Designing a minibinder against an AbiEi family antitoxin domain

The surface we set out to cover combined an exposed, partly acidic loop with the helices and strands around it. It belonged to a type IV toxin-antitoxin system AbiEi family antitoxin domain-containing protein from the Terrabacteria group. All structures and binding effects here were model predictions, and experiments might tell a different story.

Target sequence: MEYENKILKLFKNGYLTTKDVTDNNIPRTYLTKLMKENKIERVSRGVYIKKNELVDEFVILQSKSKNAIYSNTTALYLHGFSNRIPIKYDITINSGYNGSLQKEDNVNLFYTKRELLDLGVINYKLDSGNIIRVYDLDKTICDIIKNKRKIDAEIFNKTIREYFYSKKKNTLKLYEYAKKMNIYNKVRDTFEVFG

Starting binder, 90 residues: MKDKLRVYRATLSDENGTTYSIKVYVLNGELISVEVKGPGDLPLSILNEIKEILEKDFPDDEFAFAIRKIRLKNGKYKYYLFAYRKKKKQ

Modelled complex:
């Protein structure tokens, strides 16, 4: 009971990891006990959420892997660059990923090399106060250009035009990311038409 | 003007251990619907638990609910709770 209450108070950002428990010197057997009591639910290996409470789907999906980063059209939406509410969550993850996110009907997975995975990642604060990881605006534009064939043409063209005229853009970051992603010429050519 | 959709999940269990999966759809801070998935008919106890969760997370609002029952291909049911927010009580 004492350890169970301590575990329930350790939930941070809508979920709890096994590491959170062991770092606080609590035996892992109390996680099993809380699950048997229907107080928590395991959503992926070593990751738990509370039962009978609402948890933001952004938080739940990303909790399933620390390598999961919101990207592409989901990132555009979070940055205010889309008038369309996405039907599915776009998530970029490491190549070779095999896990529960592949089973989610409302997730589109994009795969990238591990060495590029963290490029341009920022923390984003949801209205709930929860923190999620997303690519910054300039990295998102690079991803959109890279994945052009998977993006609706109207959305693509509108996004490129809106970004070009946006005060939120950082041209130095854009081309720095483009170089690291090996798409510098593609990004340059995409914007050359605007002068 | 950008619409903000948030989807929340919860899992509920009835007295027999049967589980029900809940999704709550919130648009621009307003609850618009609740989707419930589970076997058979929706127990009153689960409906009451949903109401309690919503009252906790939206304490300044009064809700009215309507229920639509949809039969899935696999013989299970999906329930839609159509909710609208009445004006806040001061």
């Amino acid at each position: 009971m004492e350890y169970e209450n301590k575990i329930l108070k350790l939930f941070k950002n809508g979920y709890l990891t096994t590491k959170d428990v062991t770092d606080n010197n609590i035996p892992r057997t109390y996680l099993t006990k809380l699950m048997k009591e229907n107080k928590i639910e395991r959503v992926s290996r070593g990751v738990y959420i509370k039962k009978n409470e609402l948890v933001d789907e952004f938080v739940i999906l990303q909790s399933k892997s620390k390598n999961a980063i919101y990207s592409n059209t989901t990132a555009l939406y979070l940055h205010g660059f889309s008038n369309r509410i996405p039907i599915k969550y776009d998530i970029t993850i490491n190549s070779g990923y095999n896990g529960s996110l592949q089973k989610e009907d409302n997730v589109n997975l994009f795969y990238t090399k591990r060495e590029l995975l963290d490029l341009g990642v920022i923390n984003y604060k949801l209205d709930s106060g929860n923190i999620i990881r997303v690519y910054d605006l300039d990295k998102t534009i690079c991803d959109i250009i890279k994945n052009k064939r998977k993006i609706d043409a109207e959305i693509f063209n509108k996004t490129i035009r809106e970004y070009f005229y946006s005060k939120k853009k950082n041209t130095l970051k854009l081309y720095e990311y483009a170089k690291k992603m090996n798409i510098y010429n593609k990004v340059r050519d995409t914007f050359e038409v605007f002068g | 003007m950008k619409d903000k959709l948030r989807v929340y999940r919860a899992t509920l269990s009835d007295e027999n251990g049967t589980t029900y999966s809940i999704k709550v759809y919130v648009l621009n801070g307003e609850l618009i619907s609740v989707e419930v998935k589970g076997p058979g008919d929706l127990p009153l106890s689960i409906l009451n638990e949903i109401k309690e969760i919503l009252e906790k997370d939206f304490p300044d609002d009064e809700f009215a609910f309507a229920i639509r029952k949809i039969r899935l291909k696999n013989g299970k049911y999906k329930y839609y709770l159509f909710a609208y927010r009445k004006k806040k009580k001061q």

At the outset, the binder's first strand ran along the target's N52–E57 stretch, held by backbone hydrogen bonds, and its first helix rested on target N52 and L54. Each round was compared with the parent sequence, meaning the best design up to that point.

Round 1. We began with V7F and L27F. Binder V7 lay against target E57 and shared a backbone hydrogen bond with it, while L27 only grazed target I85. The variant was expected to be a weaker binder and was set aside. F7 kept the bond and reached target Y89, and F27 settled against I85, but binder D3 lost touch with I85. The rings may have crowded this region, though the contacts gave no clear explanation.

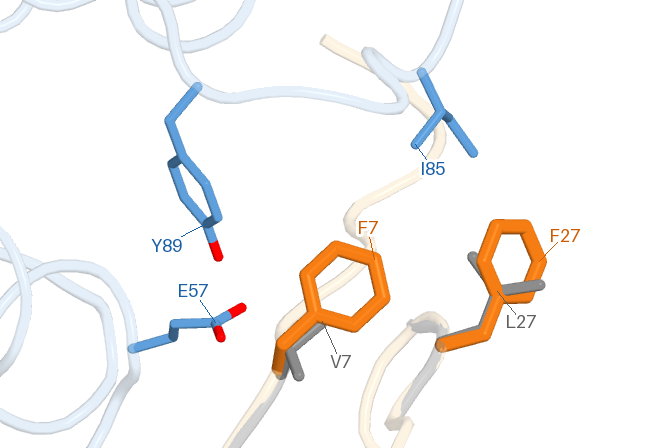
V7F and L27F near target E57, I85 and Y89, with old side chains in gray, new ones in orange and target residues in blue. Here and below, any dashes link polar atoms that lie close in one sampled model; the text goes by what most predictions agree on, which may be fewer bonds.

Round 2. Next came L5K and K23R. Binder L5 touched target I85 and bonded through its backbone to Y77, and K23 formed a salt bridge with target E57. The pair was predicted to be tolerated, without displacing the parent sequence. K5 preserved leucine's contacts, probably because its backbone and aliphatic stem could do the same work. R23 added salt bridges to target E104 and D105, with no net benefit for the pair.

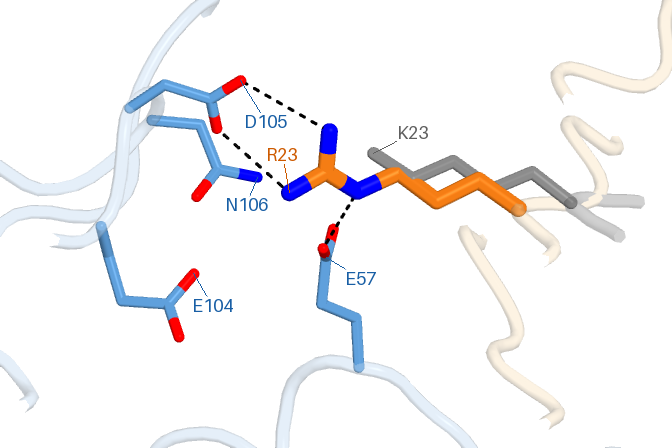
K23R beside target E57, E104, D105 and N106.

Round 3. This round combined T11A with D57N. Binder T11 hydrogen-bonded to target E41, leaned on K51 and paired with the N52 backbone, while binder D57 touched target L54. Together they were predicted to be advantageous, and both entered the parent sequence. A11 traded the E41 bond for simple contact and kept the rest, N57 stayed on L54, and binder T19 gained a hydrogen bond to target K51. Removing a negative charge near an acidic loop may have helped, but neither substitution was tested alone.

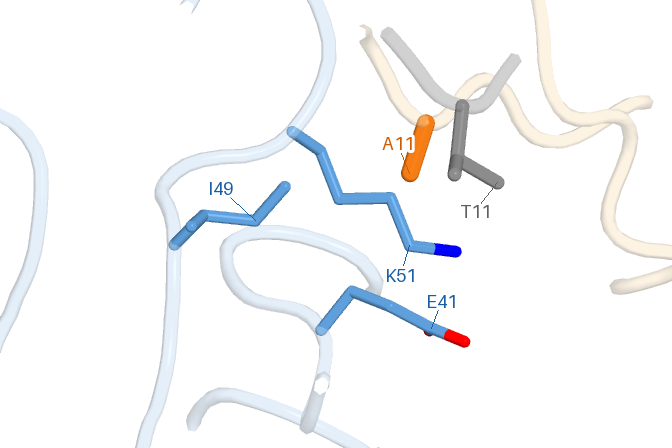
T11A among target E41, I49 and K51.

Round 4. In the parent sequence, binder K4 formed a salt bridge with target D127, and N57 touched target L54. We replaced them through K4H and N57W. Predicted binding hardly moved, so the parent sequence stayed. H4 hydrogen-bonded to D127 and W57 spread across target E53 and L54, while binder R9 exchanged its salt bridge to target E104 for a bond to the V43 backbone. Gains and losses apparently balanced.

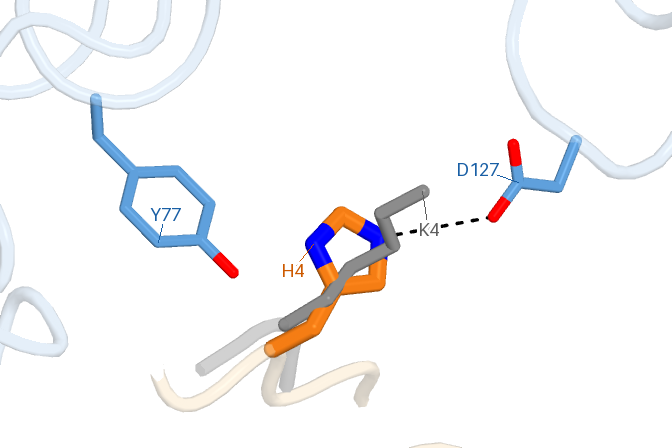
K4H with target Y77 and D127.

Round 5. The substitutions were R9S and G17Q. Binder R9 paired with the backbone of target V55, lay across E57 and I60, and formed salt bridges with E57 and E104. G17 just brushed target N38. The combination was predicted to be severely damaging and was dropped. S9 retained only the backbone bond, and Q17 found no lasting partner. The likeliest cause was the loss of arginine, whose long stem and charged tip suited this mixed greasy and acidic patch.

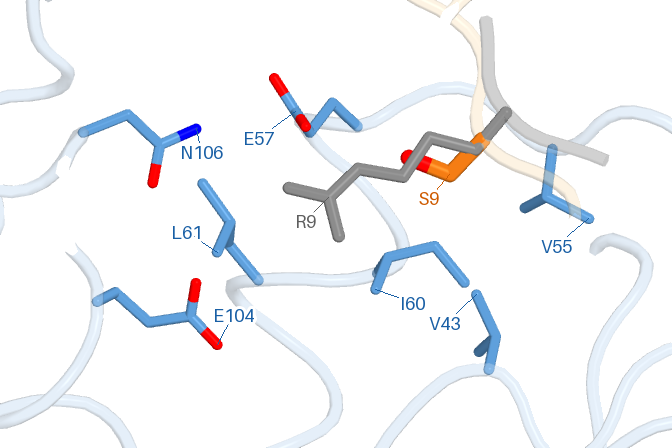
R9S facing target V43, V55, E57, I60, L61, E104 and N106.

Round 6. We then tried D3F and A11V. Binder D3 made only glancing contact with target Y77 and I85, whereas A11 touched E41 and K51 and paired with the N52 backbone. These substitutions were predicted to be tolerated but were not kept. F3 rested on I85 and made a backbone hydrogen bond to Y77. V11 reproduced alanine's contacts, suggesting room for a small branched side chain, although binder T19 lost its bond to K51.

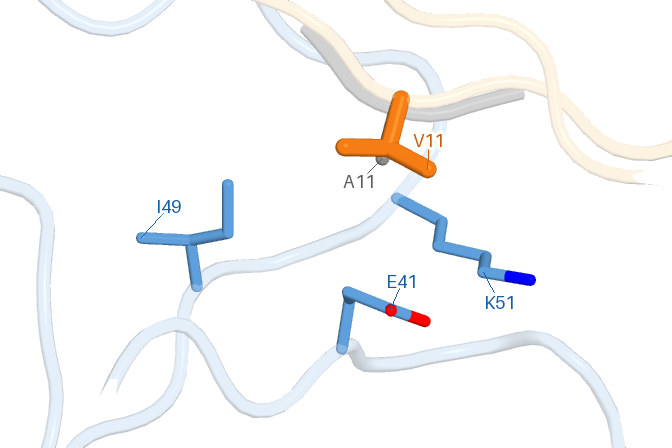
A11V next to target E41, I49 and K51.

Round 7. Binder K2 lay against target G80, and R6 skimmed target D56, F58, Y77, L126 and D127. With K2G and R6E, the design was expected to be a far weaker binder, and the parent sequence stood. The variant could not be placed reliably on the target, so there were no new contacts to read. Glutamate near D56 and D127 would plausibly be repelled, but losing K2 could also have mattered.

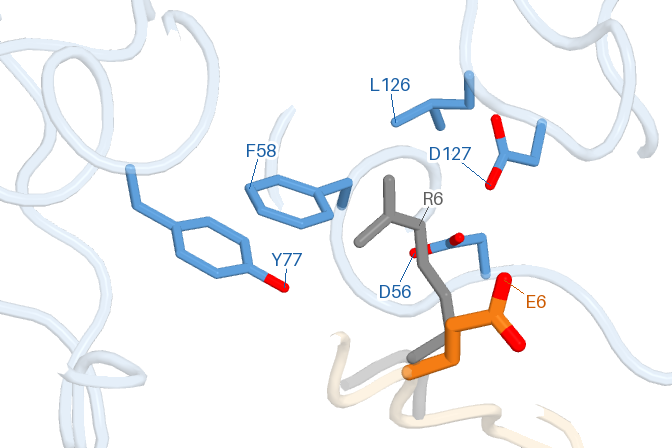
R6E by target D56, F58, Y77, L126 and D127.

Round 8. Here R6H accompanied Y8R. Binder R6 had the light contacts just described, and Y8 covered target L54, V55 and D56. This pair was predicted to be highly damaging and was discarded. H6 hydrogen-bonded to D56, and R8 touched L54 and V55 but not D56. The salt bridges from binder K4 to target D127 and from R9 to E104 also disappeared. Losing the flat tyrosine ring, the positive charge at position 6, or both could account for the result.

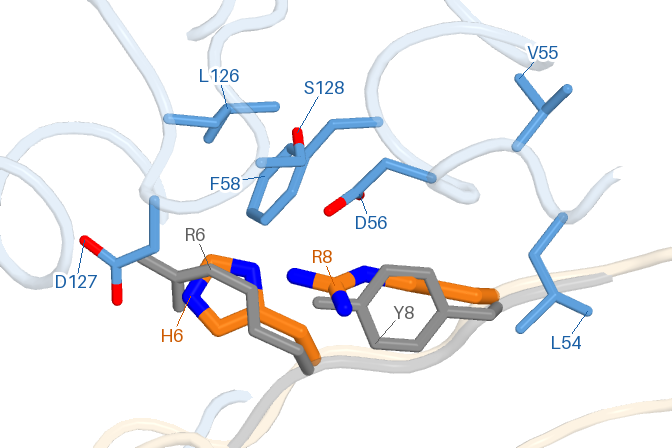
Y8R and R6H around target L54, V55, D56, F58, L126, D127 and S128.

Round 9. We turned to A10G and S13T. Binder A10 touched target L54, while S13 contacted N38 and hydrogen-bonded to K51. The resulting design was expected to be a stronger binder and became the parent sequence. G10 made only faint contacts, and T13 bonded to target E41 through both backbone and side chain. Binder R9 reached the target V43 backbone and let go of E104, and binder E49 formed a salt bridge with target K51. Perhaps the strand had shifted into a better seat, though the credit could not be divided.

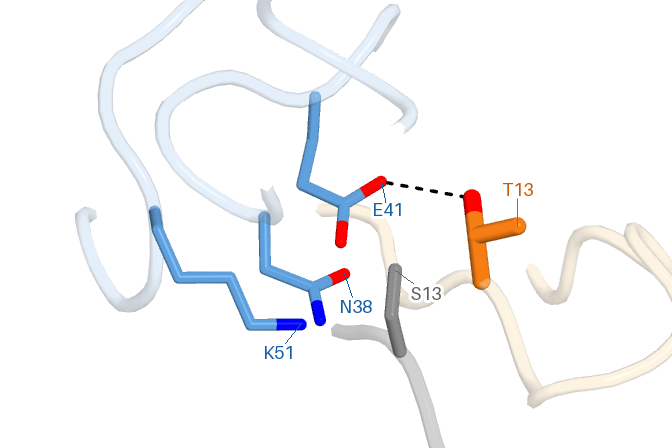
S13T with target N38, E41 and K51.

Round 10. R9M and K23Y replaced the binder's salt-bridge partners for target E57. R9 also touched target I60 and bonded to the V43 and V55 backbones. The change was predicted to be very damaging and was not adopted. No trustworthy binding arrangement emerged. Methionine offered length without charge or a hydrogen-bond-donating tip, so together with round 5 this suggested a need for arginine's polar end, although K23Y may have shared the blame.

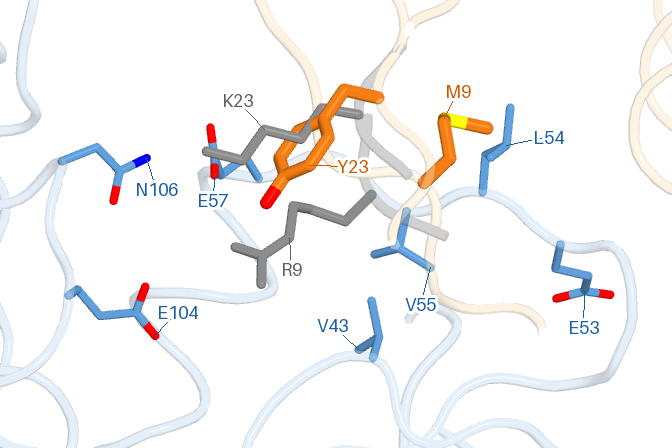
R9M and K23Y, laid onto the earlier design's pose, with target V43, E53, L54, V55, E57, E104 and N106.

Round 11. The next pair was L12A and I53T. Binder L12 sat loosely near target E41, K51 and N52, and binder I53 rested on N52 and L54. Their replacement was predicted to be advantageous, and both substitutions were carried forward. A12 merely grazed E41, while T53 kept isoleucine's contacts and added a hydrogen bond to N52. Binder K56 and N57 also engaged N52. The smaller side chains probably let the helix settle around this polar residue, even though binder E49 now approached the like-charged target E41.

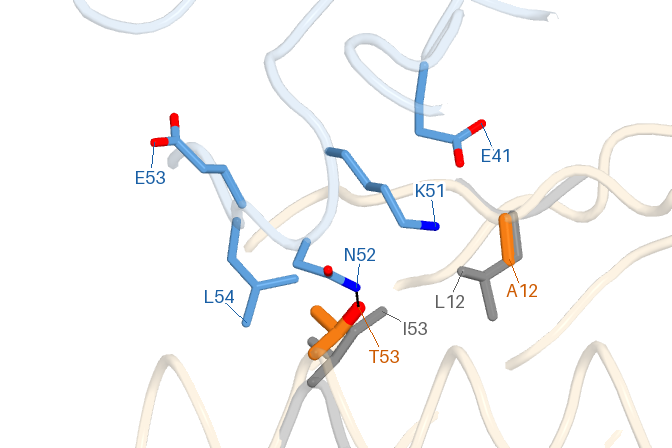
I53T and L12A near target E41, K51, N52, E53 and L54.

Round 12. We introduced Y8S and G10R. Binder Y8 still covered target L54 through D56, and G10 lay lightly against target V43, I49, E53 and L54. A much weaker binder was expected from this pair, which was left behind. S8 reached only L54. R10 formed a salt bridge with target E41 and a hydrogen bond to N52, but came close to the positive K51. Meanwhile, binder T13 lost its side-chain bond to E41, and T53 lost N52. Arginine seemed to take over its neighbours' partners, and losing tyrosine probably added to the cost.

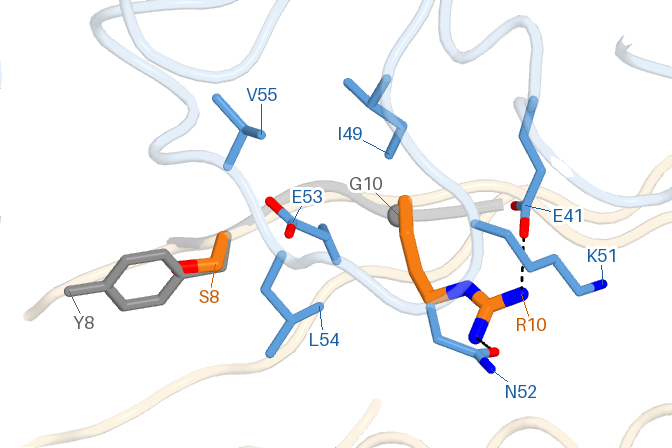
G10R and Y8S beside target E41, I49, K51, N52, E53, L54 and V55.

Round 13. D3S was paired with K23R. Binder D3 hovered near target Y77 and I85, and K23 held its salt bridge to target E57. The variant was predicted to bind about as well as the parent sequence, which remained in place. S3 was just as loosely engaged and R23 kept the bridge, suggesting that either positive side chain could serve at position 23.

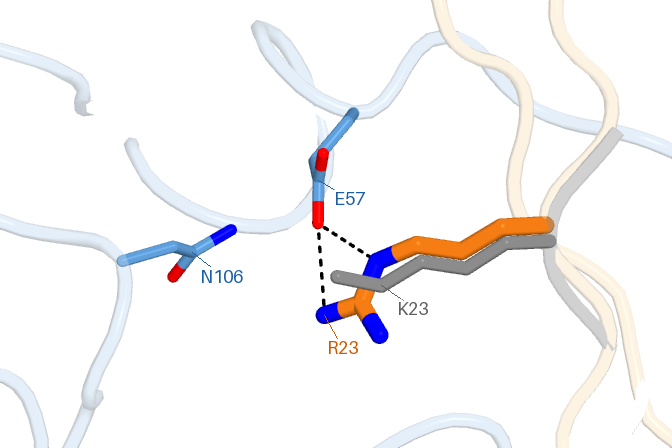
K23R with target E57 and N106.

Round 14. K23R returned alongside L5F. Binder K23 paired with target E57, while L5 touched target I85 and bonded through its backbone to Y77. Both substitutions together were predicted to be tolerated, and neither was retained. F5 and R23 maintained those interactions, and binder D3 gained a backbone bond to Y77. The larger ring apparently fitted without adding useful contact.

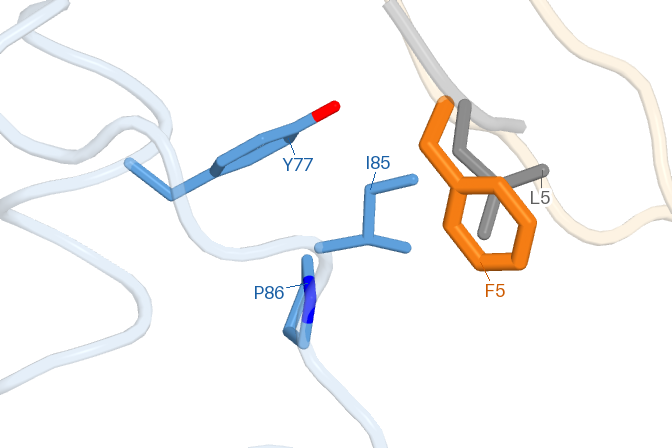
L5F near target Y77, I85 and P86.

Round 15. This time L5F came with K37D. Binder L5 had its usual contacts with target Y77 and I85, and K37 had no consistent target partner. The predicted effect was neutral, leaving the parent sequence unchanged. F5 and D3 behaved as in round 14, and D37 remained unengaged. Reversing that charge probably mattered little because it lay outside the interface.

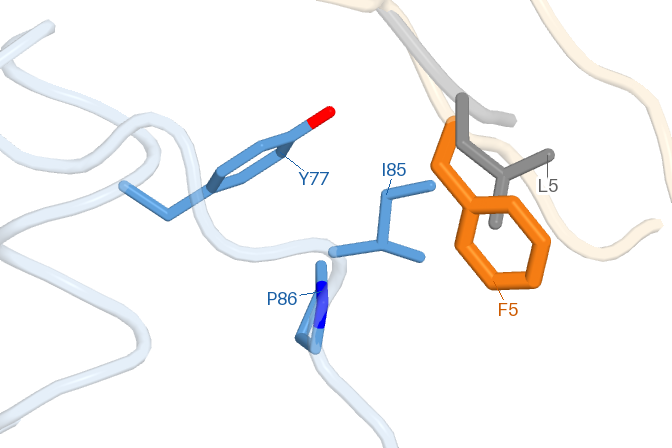
L5F alongside target Y77, I85 and P86.

The best design overall came from round 11 and carried A10G, T11A, L12A, S13T, I53T and D57N. It was expected to be a far stronger binder than the starting design, and its interface was modelled with confidence.

Final binder: MKDKLRVYRGAATDENGTTYSIKVYVLNGELISVEVKGPGDLPLSILNEIKETLEKNFPDDEFAFAIRKIRLKNGKYKYYLFAYRKKKKQ

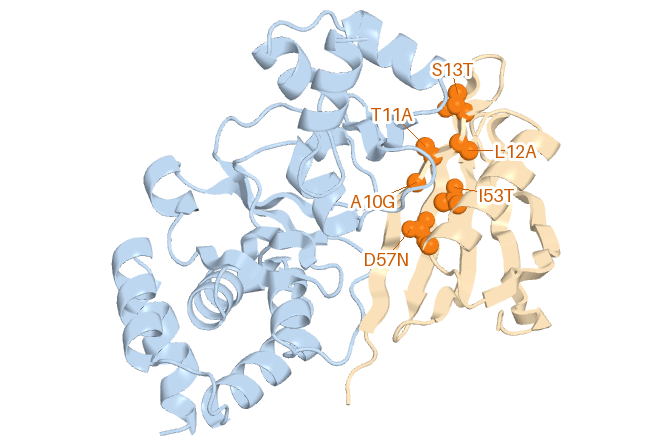
The whole final complex, with the target in pale blue, the binder in pale orange and side chains that differ from the start as orange spheres.

So what did this target want? The predictions favored a strand bonded to the backbone of target V55 and E57, with aromatic binder Y8 covering target L54 through D56. They favored positive side chains facing the acidic residues: binder R9 and a lysine or arginine at 23 for target E57, and binder R6, which in the final complex formed a salt bridge with target D56. Further along, they favored small residues at binder positions 10 to 12, a threonine at 13 bonding to target E41, and neutral polar T53 and N57 on the helix, meeting target N52 and L54. Binder positions 3, 5 and 37 were permissive.

The predictions argued against replacing R6, Y8 or R9, placing a long positive side chain at 10, or adding rings at 7 and 27 together. Because substitutions always came in pairs, these preferences remained inferences, best supported where different pairs pointed to the same position.